Student: Which surface of the target does this binder cover?

Tutor: The target is a bacterial MSMEG_0570 family nitrogen starvation response protein. The covered surface takes in its N-terminus, a neighbouring strand, and two helices with the loop between them. Aromatic and other nonpolar side chains lie there alongside charged and polar ones.

Student: Here is the target sequence: MPEIYFHVRWPDGVTQRCYSPSTVVEDYLVAGREYELTDFVERSRTALGIAGERVKEKFGFYCTGASDQLAQIERTAVVYAAADGAKVTVESLVNADGSRR

And here is the starting design, a minibinder of 82 residues: SLKNEAKSILRRIKSQLANGASKSTLLRGAKELKKFVEDKGFSENVIREASKLETMIKLYDDTDDDYSFIMFQIEYILDLVN

The two are predicted to dock like this:
Amino acid sequence: MPEIYFHVRWPDGVTQRCYSPSTVVEDYLVAGREYELTDFVERSRTALGIAGERVKEKFGFYCTGASDQLAQIERTAVVYAAADGAKVTVESLVNADGSRR
Amino acid sequence: SLKNEAKSILRRIKSQLANGASKSTLLRGAKELKKFVEDKGFSENVIREASKLETMIKLYDDTDDDYSFIMFQIEYILDLVN
């Protein structure tokens, strides 16, 4: 099925498993790529926003899960915002069963 | 426990969806979940998310996107009640 996870490594090595209800995230984040902190947040916001809008368009309500994941990413990014040149690595995109995409 | 019973209902709906169960079967499960969480006094957040799942199933038209959104909602509620 199309639900996927993207595993990220924050600038200090802390890892996070992020959830997307849509494979659209593959259009914005590439496994093995390193991004500037603000670029990563913007790509995540765009991808999760598209997923949420598709839910709202069809079903008439906000996708709480997508907005919660984005909020979590944004909160974590604030922790690293003071570091000049902070980078986030997208380590993998995986299916629900753990297989790589 | 009440959490385990809610999870059991959710896992059954998930399995039924993955196995191509009819919309009426899925909807019966969603209504069962909603009644259970209402009757047993789960948080308003849980009750609201169960209601969203029922709505998604009512409007489900077998597209890959709808399947994905419903699977995601089931997982979200599983996490929420955990």

How are its variants judged?

Tutor: All structures and changes in binding are computed predictions, not measurements. Each trial mutates the best design so far, called the template, and is compared with it. The binder meets the target mainly through its third and fourth helices.

Student: What happens with E75N, in the binder's fourth helix?

Tutor: It is predicted to be neutral. Binder E75 sits near the target's E3, an acid beside an acid, and asparagine replaces that pairing with a hydrogen bond to E3. The chemistry looks more comfortable, but it brings no clear advantage, so the template stays as it is.

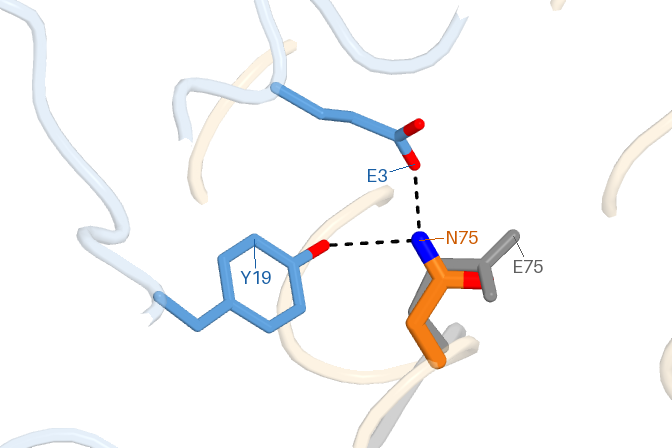
E75N is shown with target E3 and Y19, with the old side chain in gray, the new one in orange and target residues in blue. Here and below, any dashes link polar atoms that lie close in one sampled model; the text counts only contacts that most of the models share.

Student: What about D64E/F72M, in the same helix?

Tutor: That pair is predicted to be strongly deleterious. Binder D64 only grazes target P2, whereas binder F72 nestles among the target's Y19, P21, C63 and G65. The mutant cannot be placed reliably on the target. Losing the ring is the likelier cause, though this trial cannot separate the mutations.

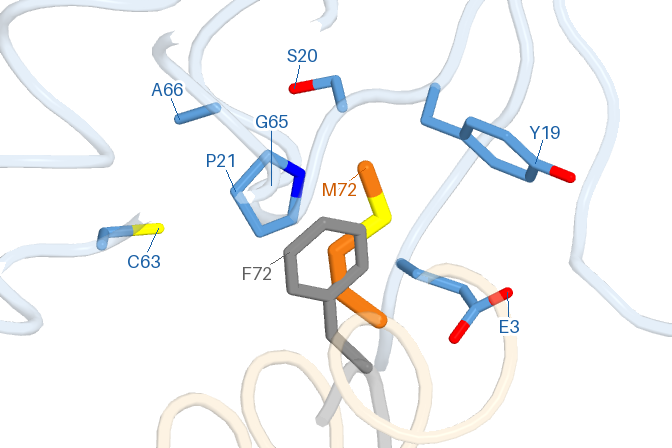
F72M is shown with target Y19, P21, C63, G65 and their neighbours.

Student: And F69D?

Tutor: Predicted binding is reduced. F69, on the binder's fourth helix, lies against R54, V55 and F59 of a target helix. No dependable arrangement emerges with aspartate, probably because a short, charged side chain cannot cover that largely nonpolar surface and is costly to bury.

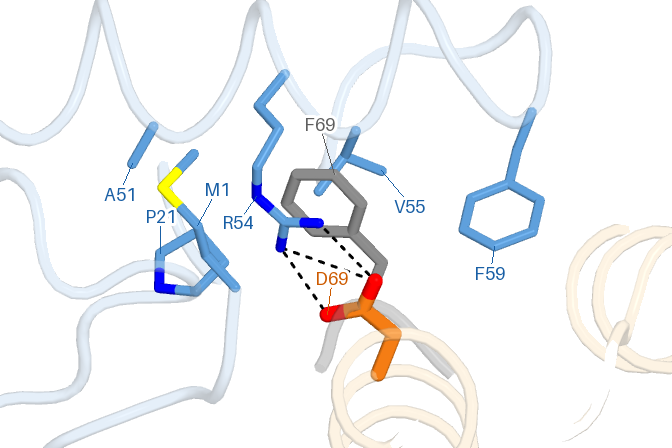
F69D is shown with target residues including R54, V55 and F59.

Student: How does the charge reversal D79K fare?

Tutor: It gives a predicted gain. Binder D79, late in the fourth helix, has no lasting partner, and the lysine only brushes target Q72. Meanwhile, binder L59 loses its backbone hydrogen bond to target K58. These contacts do not explain the gain, although less negative charge might suit a surface bearing the target's D68. D79K enters the template.

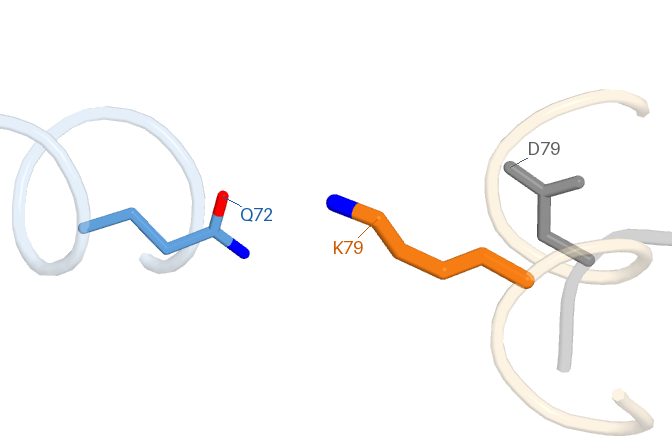
D79K is shown with target Q72.

Student: What does E75N do on this template?

Tutor: Here it is predicted to be beneficial. In this background, binder E75 hydrogen-bonds to target Y5 and rests against target Y19. Asparagine stays against Y19 and makes its hydrogen bond there, while binder M71 gains contact with target E3. A neutral amide may fit this strand better, but the earlier result suggests that the benefit depends on context. E75N is carried forward.

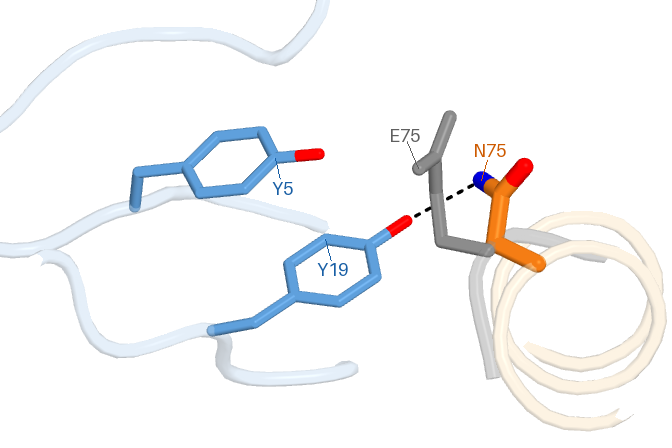
E75N is shown with target Y5 and Y19.

Student: What comes of M56K, in the binder's third helix?

Tutor: A large predicted loss. Binder M56 lies against the target's F59 and F61, and with lysine the complex has no trustworthy geometry. Methionine's flexible, nonpolar chain fits well against aromatic rings. Lysine has similar reach, but presumably brings a charge where water cannot easily surround it.

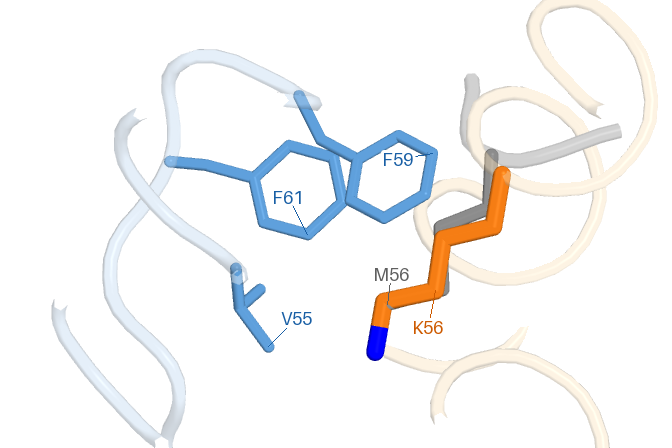
M56K is shown with target V55, F59 and F61.

Student: What about D64E by itself?

Tutor: Predicted binding is improved, and the template takes it up. Binder D64, at the start of the fourth helix, makes no consistent contact, and the longer glutamate just reaches target M1. So faint a contact hardly accounts for the gain. The result does point to F72M as the trouble in the earlier pair, although the template has since changed.

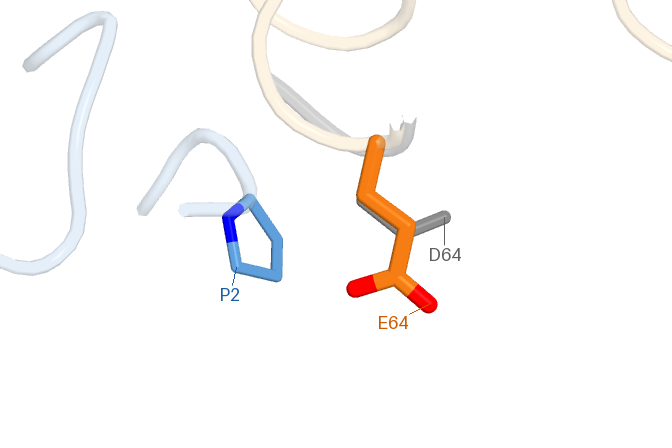
D64E is shown with target P2.

Student: How does M56R compare with the template?

Tutor: It is predicted to be very harmful. Where binder M56 covers target F59 and F61, arginine leaves the binder without a well-defined placement. Arginine can stack on aromatic rings in other settings, but both positive replacements fare badly here, suggesting that this patch prefers an uncharged, nonpolar partner.

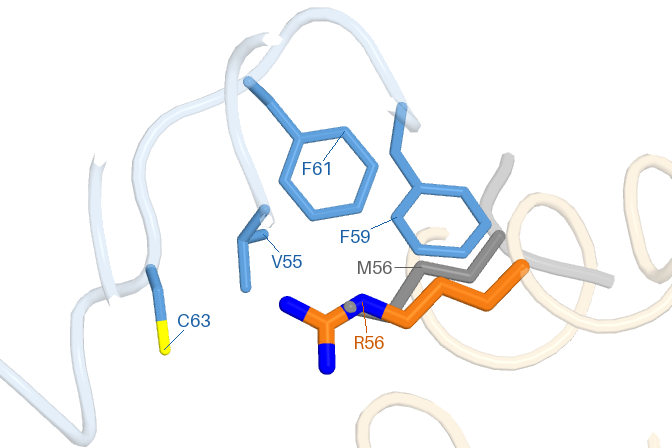
M56R is shown with target V55, F59, F61 and C63.

Student: What is the effect of F72H?

Tutor: The predicted effect is strongly negative. Binder F72 occupies a site formed by the target's Y19, S20, P21, C63, G65 and A66, and the histidine variant has no reliable bound structure. Histidine is aromatic too, but smaller and more polar, so a ring alone seems insufficient.

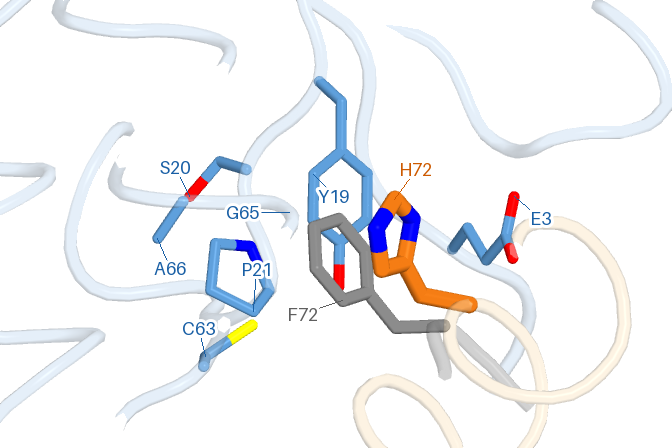
F72H is shown with target residues including Y19, S20, P21 and C63.

Student: And F69A/Y76D, both in the fourth helix?

Tutor: Predicted binding is sharply reduced. In the template, binder F69 touches target P21, R54, V55 and F59. Binder Y76 lies along target T64, G65 and D68, and hydrogen-bonds to D68. The mutant's placement is uncertain. Alanine removes much nonpolar surface, and aspartate could repel target D68, but their shares of the loss are unknown.

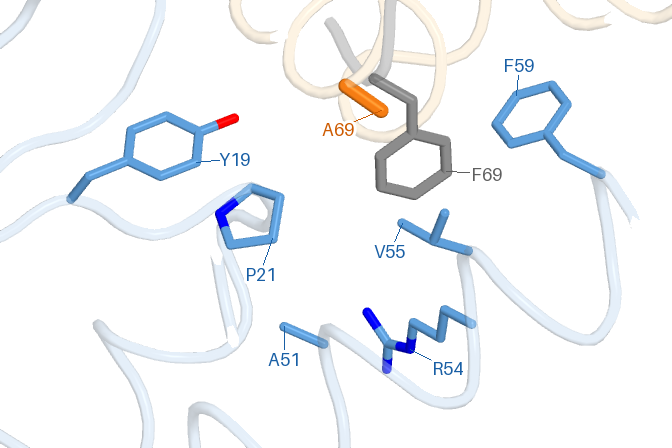
F69A is shown with target P21, R54, V55, F59 and nearby residues.

Student: What does K52Y/F72M give?

Tutor: It is predicted to be highly deleterious. K52, on the binder's third helix, rests on target F61 and hydrogen-bonds to target T64 and the backbone of target Y62. Tyrosine keeps only the F61 contact. Binder M72 retains most of the ring's neighbours and adds a backbone hydrogen bond to target Y19.

Elsewhere, binder N75 and Y76 lose their hydrogen bonds to target Y19 and D68. Binder E49 settles against target T64, and binder D65 and K79 form salt bridges with target R54 and D68, respectively. New contacts evidently need not make up for those lost, though neither mutation can be blamed alone.

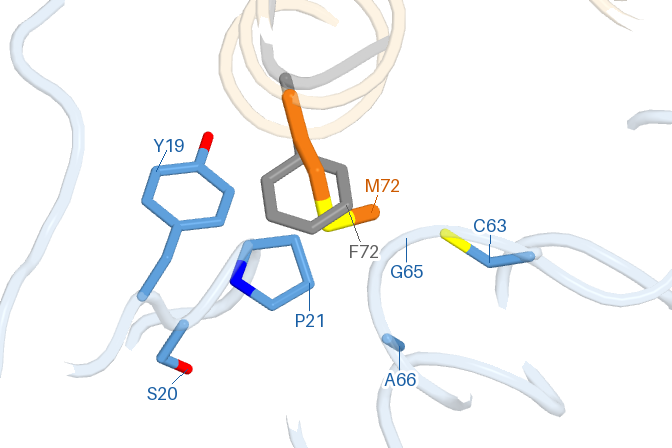
F72M is shown with target Y19, S20, P21, C63, G65 and A66.

Student: How about T55S/F72H?

Tutor: This brings a large predicted loss. T55, on the binder's third helix, touches target F61, and serine lacks its methyl group. Binder F72 again gives up its phenyl ring beside target Y19 and P21, and no convincing complex results. Since F72H alone does comparable damage, this says little about T55S.

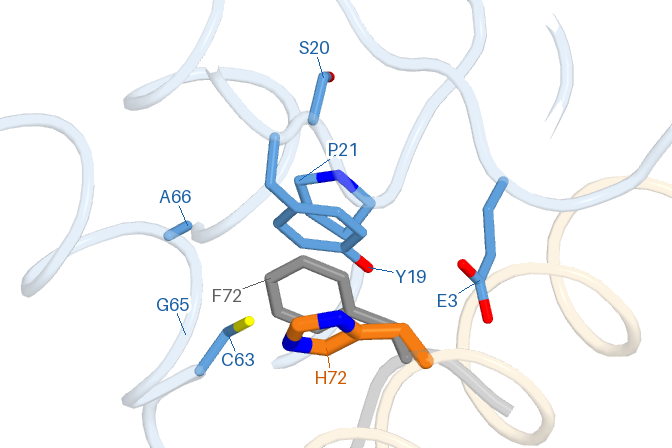
F72H is shown with target Y19, P21, G65 and surrounding residues.

Student: What happens with E49A, in the third helix?

Tutor: The predicted effect is negative, and large. Binder E49 hydrogen-bonds to target T64, which an alanine side chain cannot do, and the mutant's position on the target is unresolved. That bond may help hold the third helix in place, though the contact alone does not clearly explain so large a change.

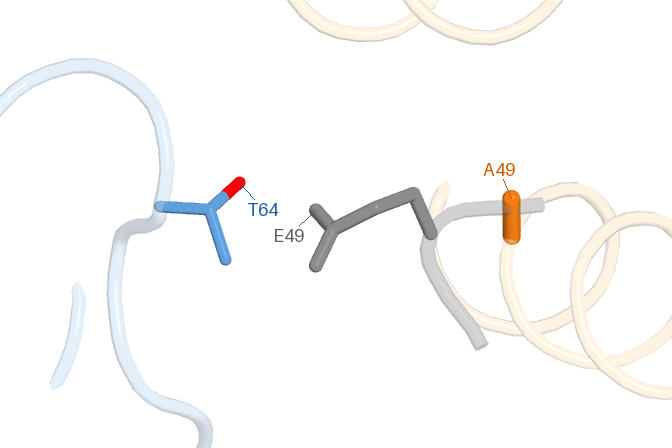
E49A is shown with target T64.

Student: And D65E/M71R, in the fourth helix?

Tutor: Together they are predicted to be helpful. Binder D65 hydrogen-bonds to the backbone of target M1, whereas the longer glutamate forms a salt bridge with target R54. Binder R71 keeps methionine's contact with target E3 and adds a salt bridge to it. Binder Y60 also comes against target F59. Matching charges plausibly explain the gain, but the credit belongs to the pair, and both join the template.

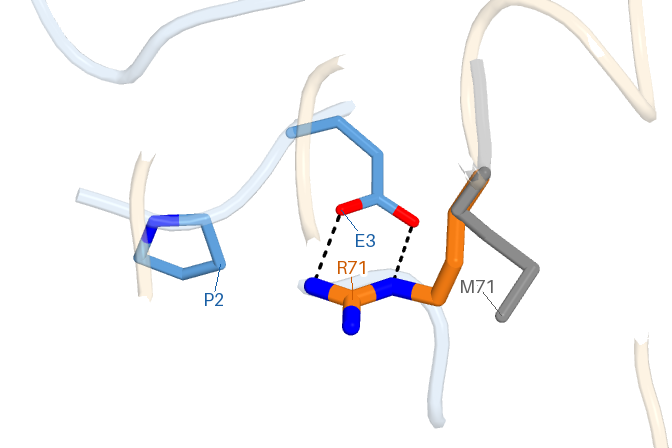
M71R is shown with target P2 and E3.

Student: Where does R71N/F72M stand?

Tutor: Predicted binding is greatly reduced. Binder N71 loses the salt bridge and scarcely reaches target E3, while binder M72 keeps target Y19, P21, C63 and G65 but loses S20. Binder Y60 and D66 no longer press against target F59 and K58, and binder S68 loses its hydrogen bond to the backbone of target E3. A new salt bridge from binder K79 to target D68 apparently cannot compensate. Either mutation, or both, could be responsible.

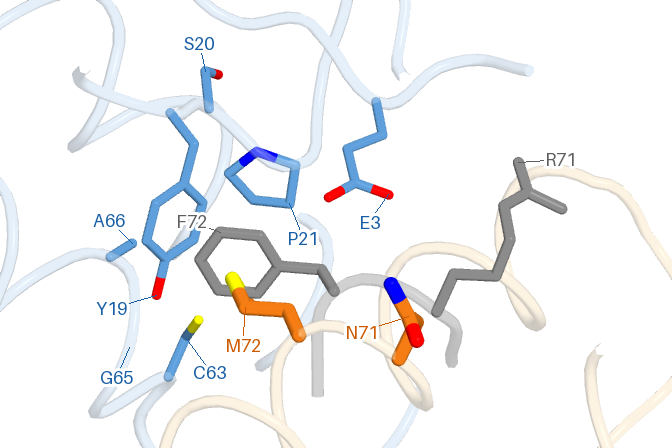
R71N/F72M is shown with target residues including E3, Y19, P21 and C63.

Student: What about E49Q/D61S?

Tutor: The pair is predicted to be very harmful. Binder Q49 still hydrogen-bonds to target T64 and also leans against it. D61, in the loop before the binder's fourth helix, has a salt bridge with target K58, which becomes a hydrogen bond with serine. Binder K52 loses its bond to the backbone of target Y62, and binder R71 and F72 lose close packing with target E3 and S20. Both mutations remove a negative charge, which may matter, but neither is isolated here.

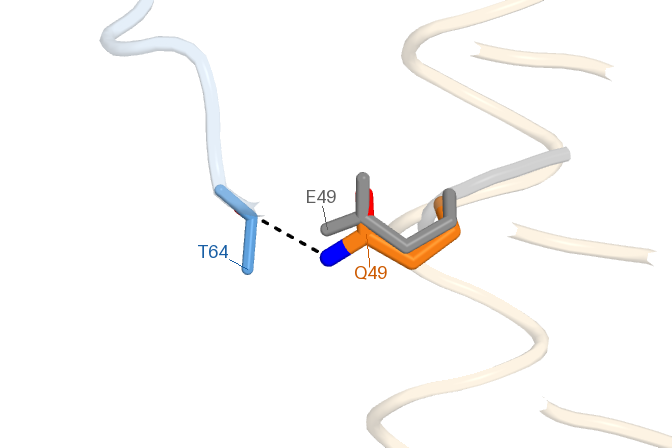
E49Q is shown with target T64.

Student: How does F72H fare on the current template?

Tutor: It is again predicted to be strongly deleterious. Binder F72 sits among target Y19, S20, P21, C63 and G65, and histidine yields no dependable placement. The template's added salt bridges do not appear to make the phenyl ring dispensable.

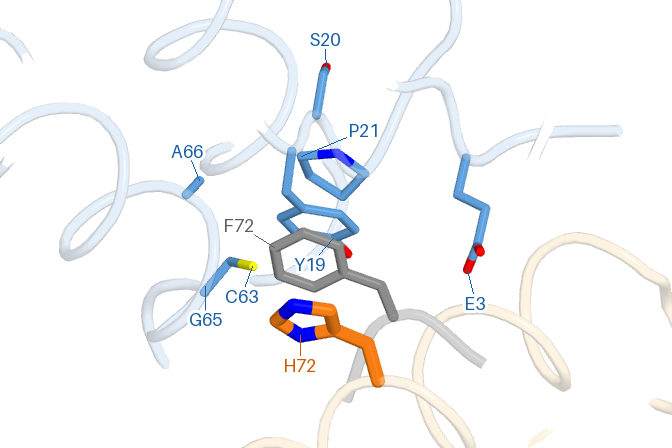
F72H is shown with target Y19, S20, P21, C63 and their neighbours.

Student: And F72T?

Tutor: The result is a large predicted loss. Binder T72 hydrogen-bonds to target Y19 and touches Y19 and P21, but no longer reaches target S20, C63 or G65. Binder D66 and N75 also lose packing against target K58 and Y19. Like the other replacements here, threonine probably cannot fill the site as a broad, nonpolar ring does.

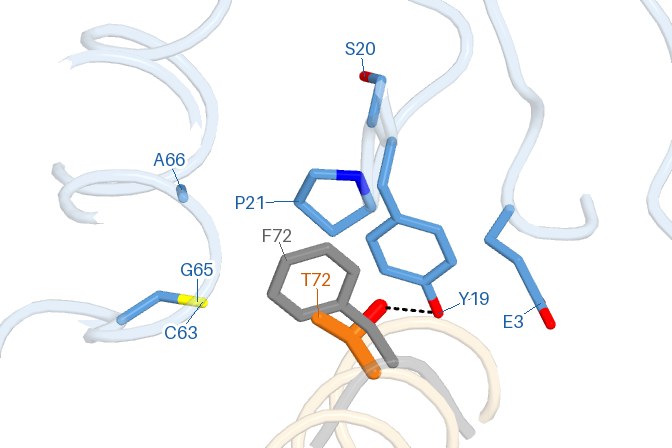
F72T is shown with target residues including Y19, P21, C63 and G65.

Student: Which design ranks best overall?

Tutor: The one carrying D64E/D65E/M71R/E75N/D79K. Its predicted binding is greatly improved over the start, and its interface is modelled with confidence. Its sequence is: SLKNEAKSILRRIKSQLANGASKSTLLRGAKELKKFVEDKGFSENVIREASKLETMIKLYDDTEEDYSFIRFQINYILKLVN

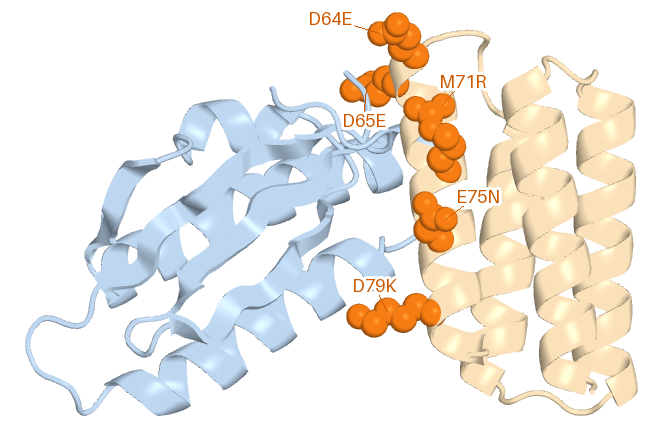
The whole final complex is shown with the target in pale blue, the binder in pale orange and the side chains that differ from the start as orange spheres.

Student: So what does this target want from a binder?

Tutor: The predictions favor a nonpolar core. That means phenylalanine at binder position 72 against target Y19, P21, C63 and G65, phenylalanine at binder position 69 against target V55 and F59, and methionine at binder position 56 against target F59 and F61.

Around that core, they favor hydrogen bonds from binder E49 to target T64 and from binder N75 to target Y19. Binder K52 and Y76 also bond to target T64 and D68, and charges are matched, with binder D61 and D66 facing target K58, binder E65 facing target R54, and binder R71 facing target E3. Support for those comes only from paired mutations or modelled contacts. At the edges, glutamate at binder position 64 and lysine at 79 are preferred for less clear reasons.

The predictions argue against putting charge at binder positions 56 or 69, swapping binder F72 for something smaller or more polar, or trimming binder E49 to alanine. An extra hydrogen bond or salt bridge is not expected to repay a disturbed core.